Engineer: An arginine on one helix of Azoarcus cytochrome c meets both CDR1 and CDR3 of this nanobody.

The target is: MRRAHLIALPALLALLGMAQPAQADPRMDYMLHCSGCHRPDGSGAPHAGVPSLVGRMGYFARSAEGRDYLIRVPGTANSPLDHAATARVLNWMMDNFSPAERPAGYQPYTEAEVAEVRANWLSNAADVRMKLVAEMKQHGYPVD

The starting binder is: EVQLVESGGGLVQAGGSLRLSCVASGIDIGLYYIAWYRQPPGNERDWVATIFRSLTDYADSVKGRFTVSRDNAKNTLYLQMNSLEPEDTATYYCWDSFPEIWGQGTLVTVSS

Predicted structure:
């Protein structure tokens, strides 16, 4: 006696239910939320007081205060991006505008790091930036 | 003035251990990326290990054998080197990310 058993295919239904939403493209998030001031290439408008990110942003990541500053500025902290998207856009900017200026053993920003630091955003961002830049200039780094 | 001074180098047999120290002055090493590099005889300097806050990272050639650590109260960076191999023979340098500055180096020789 051969009994034919119906093959149950529950895995096909599970595959249909396991689709994950697409993550936002960090290049697109930069274009939507950051490039209006810093331009698509990160060049900014230094003569109009919008600093260039190119060849400069990575120097901020060399200290704890500078690394936190990049999260705490109102343009970052108060953007509509969630914490994960904010980490991804900061990492994209660092990779694309200032990879060579990062410290040896540099670690990317994480969602958890952004969440922890972002709540302490800067109402005095210009004063903090001025102190950081003065320290960088004192050590010969080309940051304005 | 920022200064980094390495010590603890010497001659050690393969399979042995050494602990290197780097004493910093003029900066608080707890605030910056700080690293060990090494320069094998006749070669370029190679990155070995970095510490920043609680985060550490290592070159593949030293993972599992070397441990970087720091004592902020003494403003001192350490490199614990275990299971040493002749290929680990080099001058070891301390490096600070900000300002970018090097120590004088300490020579490690691993004999077979």

What surrounds that arginine?

Analyst: Target Arg62 lies near Ala64, Arg67 and Asp68, flanked by the Pro103 to Gln107 loop and a patch around His139 and Tyr141. Numbering is sequential along each chain, not an antibody scheme. All structures and outcomes here are predicted rather than measured.

Engineer: What happens with arginine 53 to glutamate plus aspartate 57 to threonine, in the binder's CDR2?

Analyst: Predicted binding is far weaker. Arg53 forms a salt bridge with target Asp68, while Asp57 only grazes the target loop. The variant cannot be placed reliably. Repulsion between glutamate and Asp68 is plausible, but neither substitution is isolated.

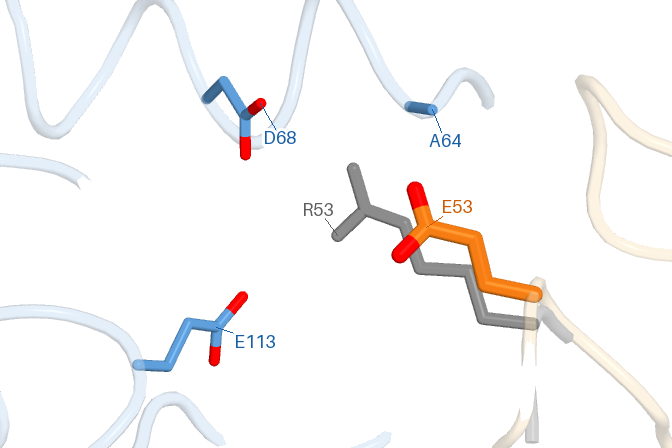
Arginine 53 (gray) to glutamate (orange), with target Ala64, Asp68 and Glu113 in blue. Dashes in these pictures mark polar contacts in a single prediction; some don't hold up in repeat predictions, and the text doesn't count them.

Engineer: And tyrosine 32 to glutamine in CDR1, with threonine 50 to leucine in CDR2?

Analyst: That pair ranks far lower. Tyr32 rests against target Ser63, and Thr50 hydrogen-bonds to the backbone of target Ala104. Leucine cannot make that bond, but with no dependable model of this complex, either substitution could be responsible.

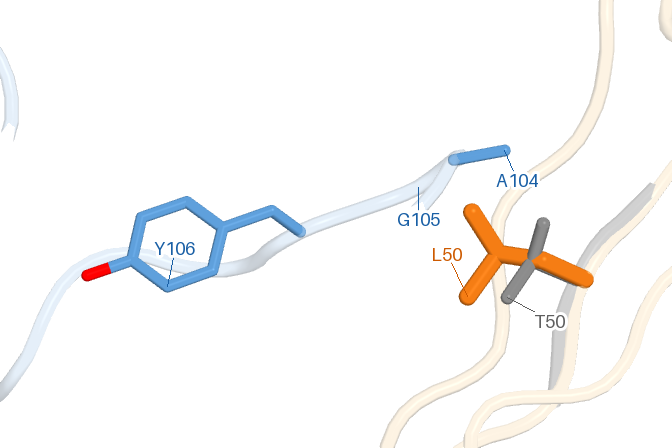
Threonine 50 to leucine, overlaid on the earlier pose, beside target Ala104, Gly105 and Tyr106.

Engineer: What about tyrosine 33 to valine, in CDR1?

Analyst: It is predicted to be severely damaging. Tyr33 contacts target Arg62, Pro103, Gly105 and Tyr106 and hydrogen-bonds to Arg67. No convincing arrangement emerges with valine, which may be too short to span helix and loop as fully.

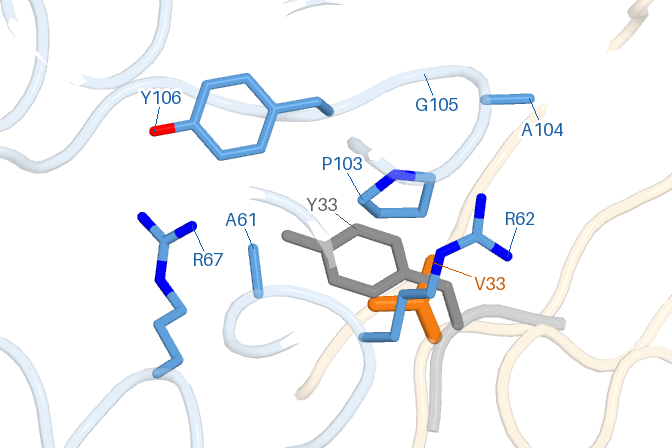
Tyrosine 33 to valine among target Arg62, Arg67, Pro103 and Tyr106.

Engineer: How does aspartate 57 to serine fare?

Analyst: It ranks higher and becomes the running best. Where aspartate only brushes the loop, serine hydrogen-bonds to the backbone of target Gly105, and binder Trp47 gains contact with target Ala104. A neutral hydroxyl probably suits that backbone better than a carboxylate.

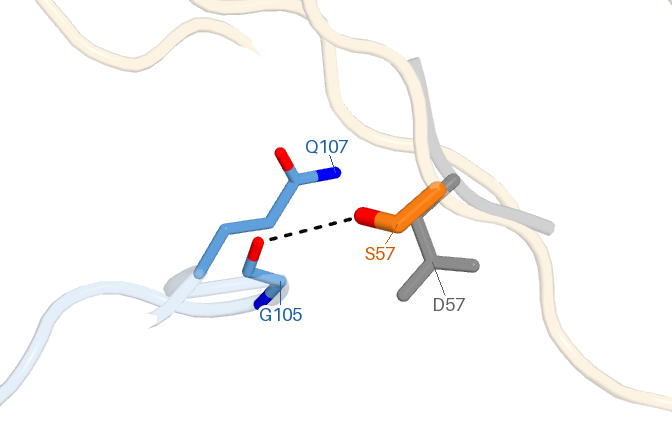
Aspartate 57 to serine beside target Gly105 and Gln107.

Engineer: With Ser57 kept, what of tyrosine 33 to valine plus phenylalanine 52 to leucine?

Analyst: The pair is predicted to be tolerated, without displacing the running best. Val33 loses the hydrogen bond to target Arg67 but still touches Arg62 and Pro103, and its backbone bonds to that of Arg62. Leu52, in CDR2, keeps target Ser63 and Ala64 but loses Arg67. The contacts do not settle why valine is acceptable in this setting.

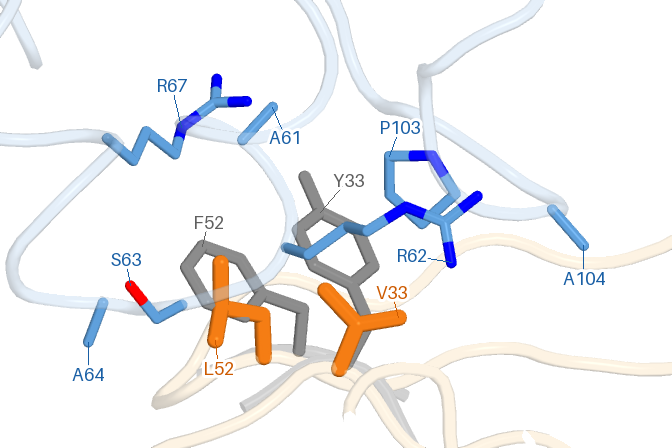
Tyrosine 33 to valine and phenylalanine 52 to leucine, with target Arg62, Ala64, Arg67 and Pro103.

Engineer: And phenylalanine 52 to leucine alone?

Analyst: It ranks about level, so phenylalanine stays. The ring covers target Ser63, Ala64 and Arg67, whereas leucine reaches only Ala64. Binder Tyr33 picks up target Ala61, which may offset some of the loss.

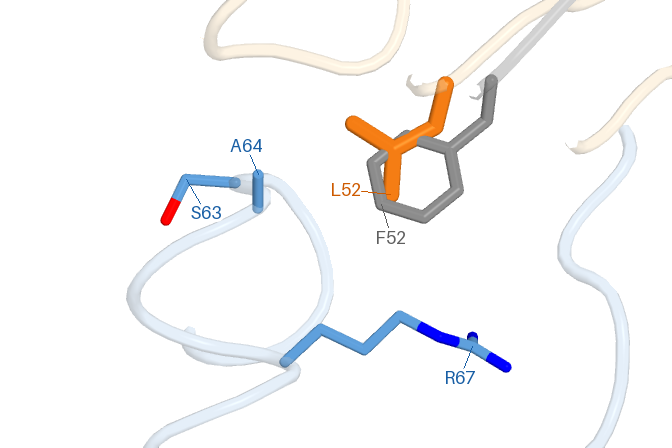
Phenylalanine 52 to leucine against target Ser63, Ala64 and Arg67.

Engineer: What does leucine 31 to arginine do in CDR1?

Analyst: Predicted binding is essentially unchanged, and leucine remains. The backbone hydrogen bond to target Ala64 persists, and arginine adds salt bridges to target Glu65 and Glu135. Perhaps these only repay the cost of stripping water from the charges.

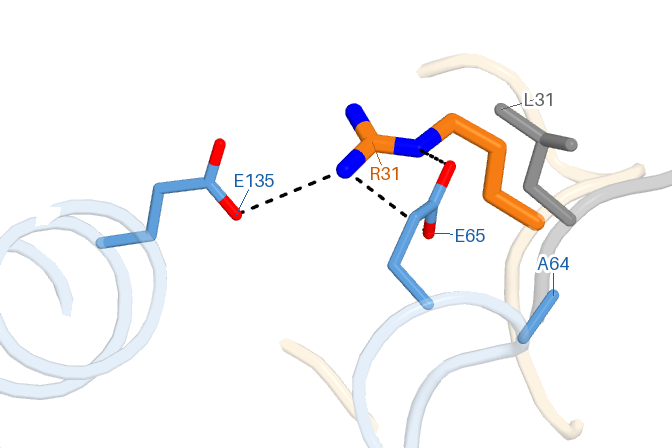
Leucine 31 to arginine near target Ala64, Glu65 and Glu135.

Engineer: How about phenylalanine 52 to tyrosine?

Analyst: This variant ranks far lower. Phenylalanine lies against target Ser63, Ala64 and Arg67, where an added hydroxyl may be hard to accommodate. That is tentative, because the variant's placement is uncertain.

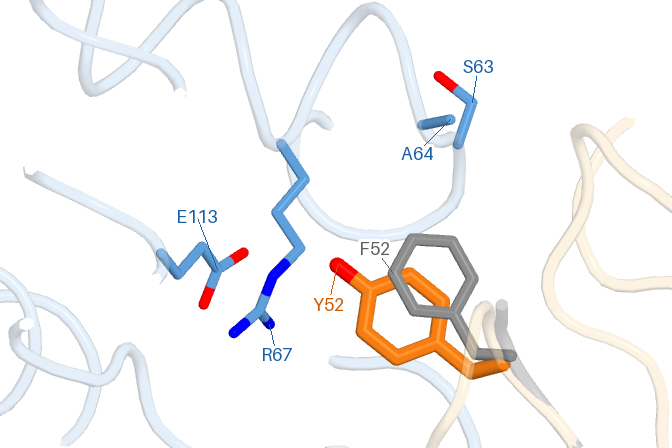
Phenylalanine 52 to tyrosine, overlaid on the earlier pose, with target Ser63, Ala64, Arg67 and Glu113.

Engineer: And tyrosine 33 to tryptophan?

Analyst: Predicted binding is much stronger, making this the running best. Tryptophan keeps target Arg62, Pro103 and Tyr106, lies against Arg67 instead of hydrogen-bonding to it, and reaches Gln107. It also hydrogen-bonds to the backbone of target Ala61. The larger ring seems to fill the space between helix and loop better.

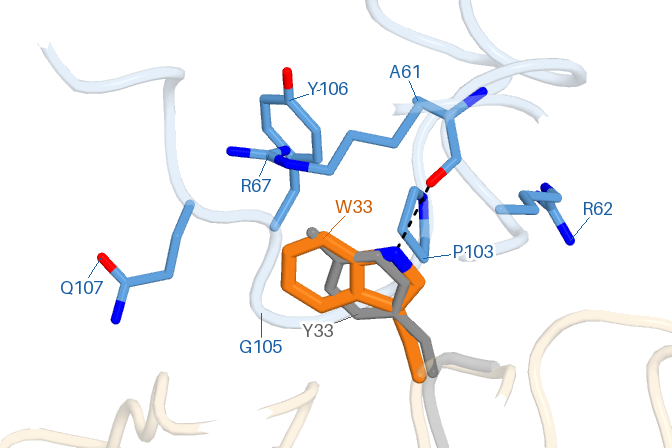
Tyrosine 33 to tryptophan among target Ala61, Arg62, Arg67, Pro103, Tyr106 and Gln107.

Engineer: With Trp33 in place, how does phenylalanine 52 to leucine compare?

Analyst: It ranks lower. Leucine holds target Ala64 but gives up Arg67, and binder Thr56 loses its backbone hydrogen bond to target Gln107. Since leucine is tolerated alongside Tyr33, its cost appears to depend on its neighbours.

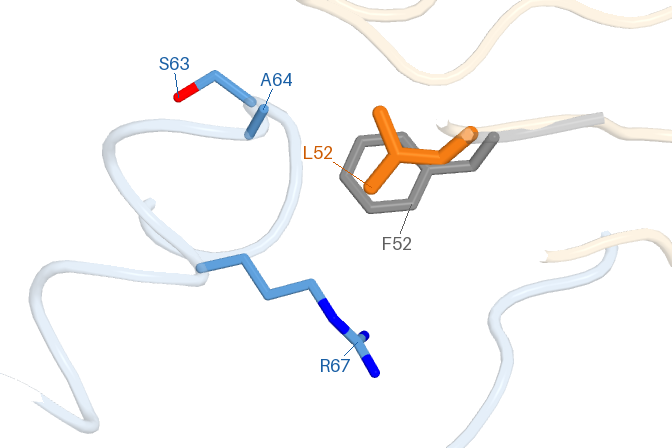
Phenylalanine 52 to leucine beside target Ser63, Ala64 and Arg67.

Engineer: What comes of serine 57 to asparagine?

Analyst: The ranking hardly moves, so serine is retained. Asparagine preserves the hydrogen bond to target Gly105 and the contact with Gln107, suggesting that either neutral polar side chain can serve.

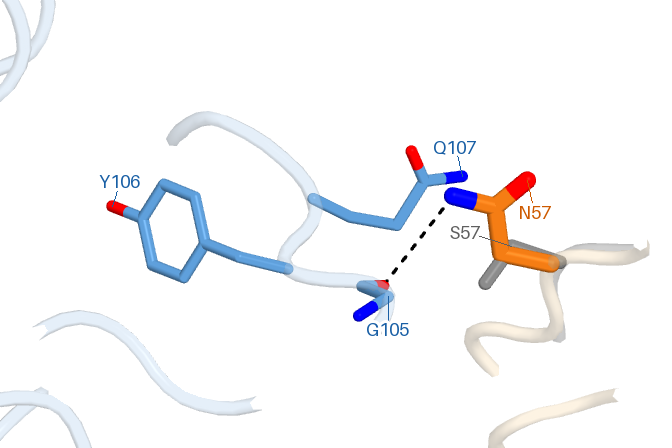
Serine 57 to asparagine along target Gly105, Tyr106 and Gln107.

Engineer: And glycine 30 to aspartate with tryptophan 33 to valine, both in CDR1?

Analyst: Together they are predicted to be damaging. Position 30 makes no lasting target contact either way. Valine keeps target Arg62 and Pro103 but loses Arg67, Tyr106, Gln107 and the bond to Ala61. That is the likelier cause, though the aspartate is not tested separately.

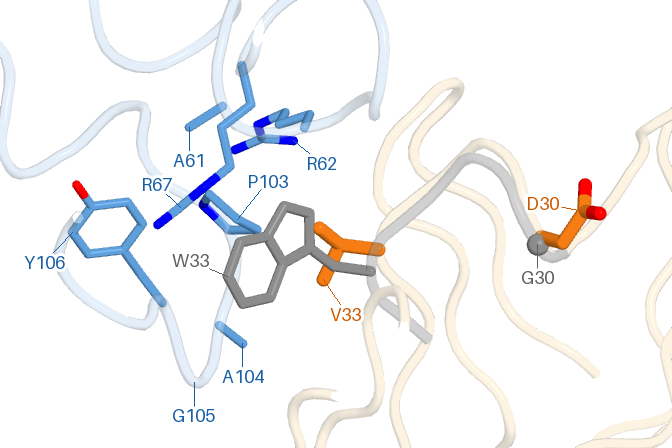
Tryptophan 33 to valine and glycine 30 to aspartate, with target Ala61, Arg62, Arg67, Pro103 and Tyr106.

Engineer: In CDR3, what about phenylalanine 98 to asparagine?

Analyst: It is predicted to be tolerated, but is not carried forward. Phe98 touches target Arg62, Glu135, Met136, His139 and Tyr141. Asparagine keeps Tyr141 and hydrogen-bonds to His139, while binder Tyr32 gains a hydrogen bond to target Glu135. Polar contacts may compensate for the missing ring.

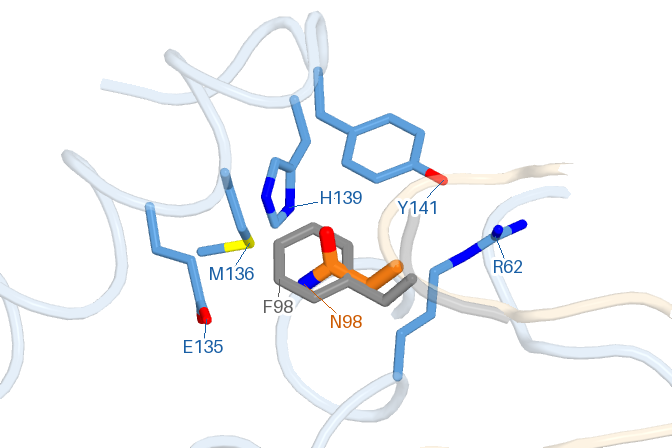
Phenylalanine 98 to asparagine near target Arg62, Glu135, Met136, His139 and Tyr141.

Engineer: What does leucine 31 to glycine do?

Analyst: Predicted binding holds steady, and the running best is unchanged. The hydrogen bond to target Ala64 runs between backbones, so it survives removal of the side chain.

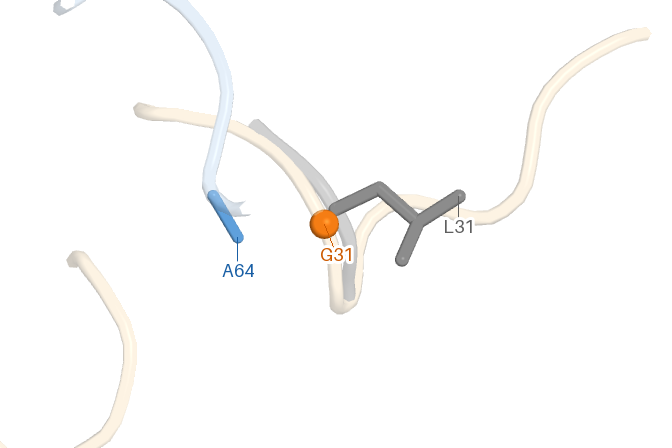
Leucine 31 to glycine next to target Ala64.

Engineer: How about threonine 56 to isoleucine in CDR2, with proline 99 to arginine in CDR3?

Analyst: The pair ranks higher and takes over as the running best. Position 56 keeps its backbone bond to target Gln107, and position 99 still touches target His139. Elsewhere, binder Leu31 settles against target Ala64, while contacts with target Pro103 and Ala104 are redistributed. These shifts do not clearly explain the gain, and neither substitution can be credited alone.

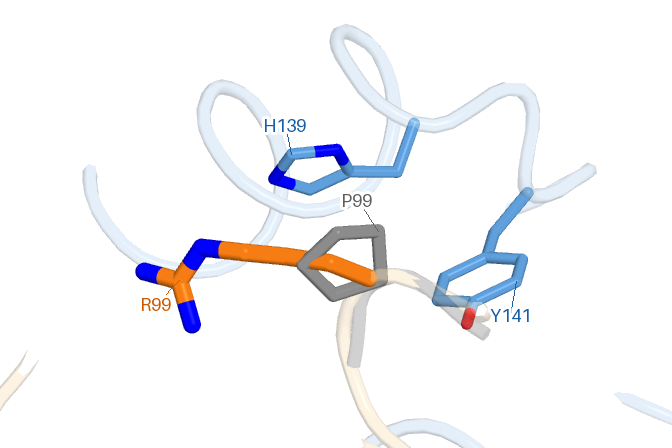
Proline 99 to arginine beside target His139 and Tyr141.

Engineer: On that background, what of phenylalanine 52 to tyrosine?

Analyst: Predicted binding is weaker. Tyrosine keeps target Ala64 and Arg67 but loses Ser63, and binder Arg53 loses a salt bridge to target Glu113. The hydroxyl again seems to disturb the local fit.

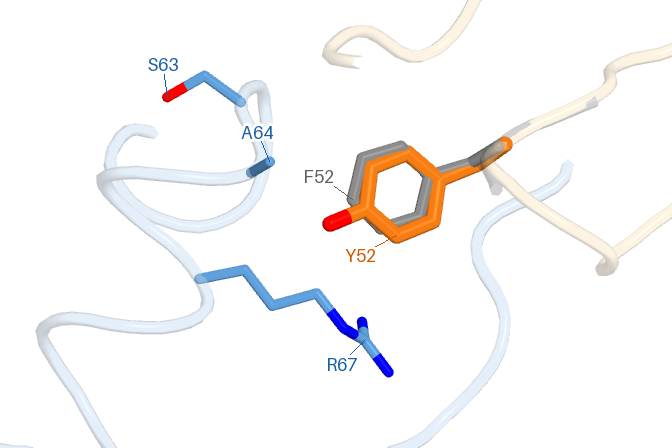
Phenylalanine 52 to tyrosine against target Ser63, Ala64 and Arg67.

Engineer: Which design is best overall?

Analyst: The one combining aspartate 57 to serine, tyrosine 33 to tryptophan, threonine 56 to isoleucine and proline 99 to arginine. It ranks far higher than the start, with a confidently predicted interface.

Its sequence is: EVQLVESGGGLVQAGGSLRLSCVASGIDIGLYWIAWYRQPPGNERDWVATIFRSLISYADSVKGRFTVSRDNAKNTLYLQMNSLEPEDTATYYCWDSFREIWGQGTLVTVSS

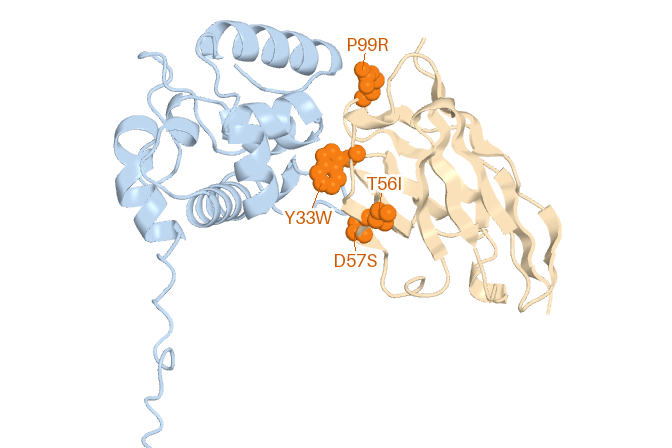
The whole final complex, with the target pale blue, the binder pale orange and side chains that differ from the start as orange spheres.

Engineer: So what does this target want from a binder?

Analyst: The predictions favor tryptophan at binder position 33, bridging the target's Arg62 helix and Pro103 loop, with phenylalanine at 52 against target Ala64 and Arg67. They also favor a neutral hydrogen-bonding side chain at binder position 57, serine or asparagine, facing the backbone of target Gly105. Ile56 and Arg99 in the binder are supported only as a pair.

The best model also keeps binder Thr50 bonded to target Ala104, binder Arg53 paired with target Asp68 and Glu113, and binder Glu100 paired with target Arg62, though no variant isolates their contributions. Binder position 31 accepts very different side chains, and 98 takes phenylalanine or asparagine.

In the binder, the predictions argue against tyrosine at 52, and against leucine there once Trp33 is present. Valine at 33 is risky, holding level only alongside Leu52 and Ser57. They also disfavor Glu53 with Thr57, and Gln32 with Leu50.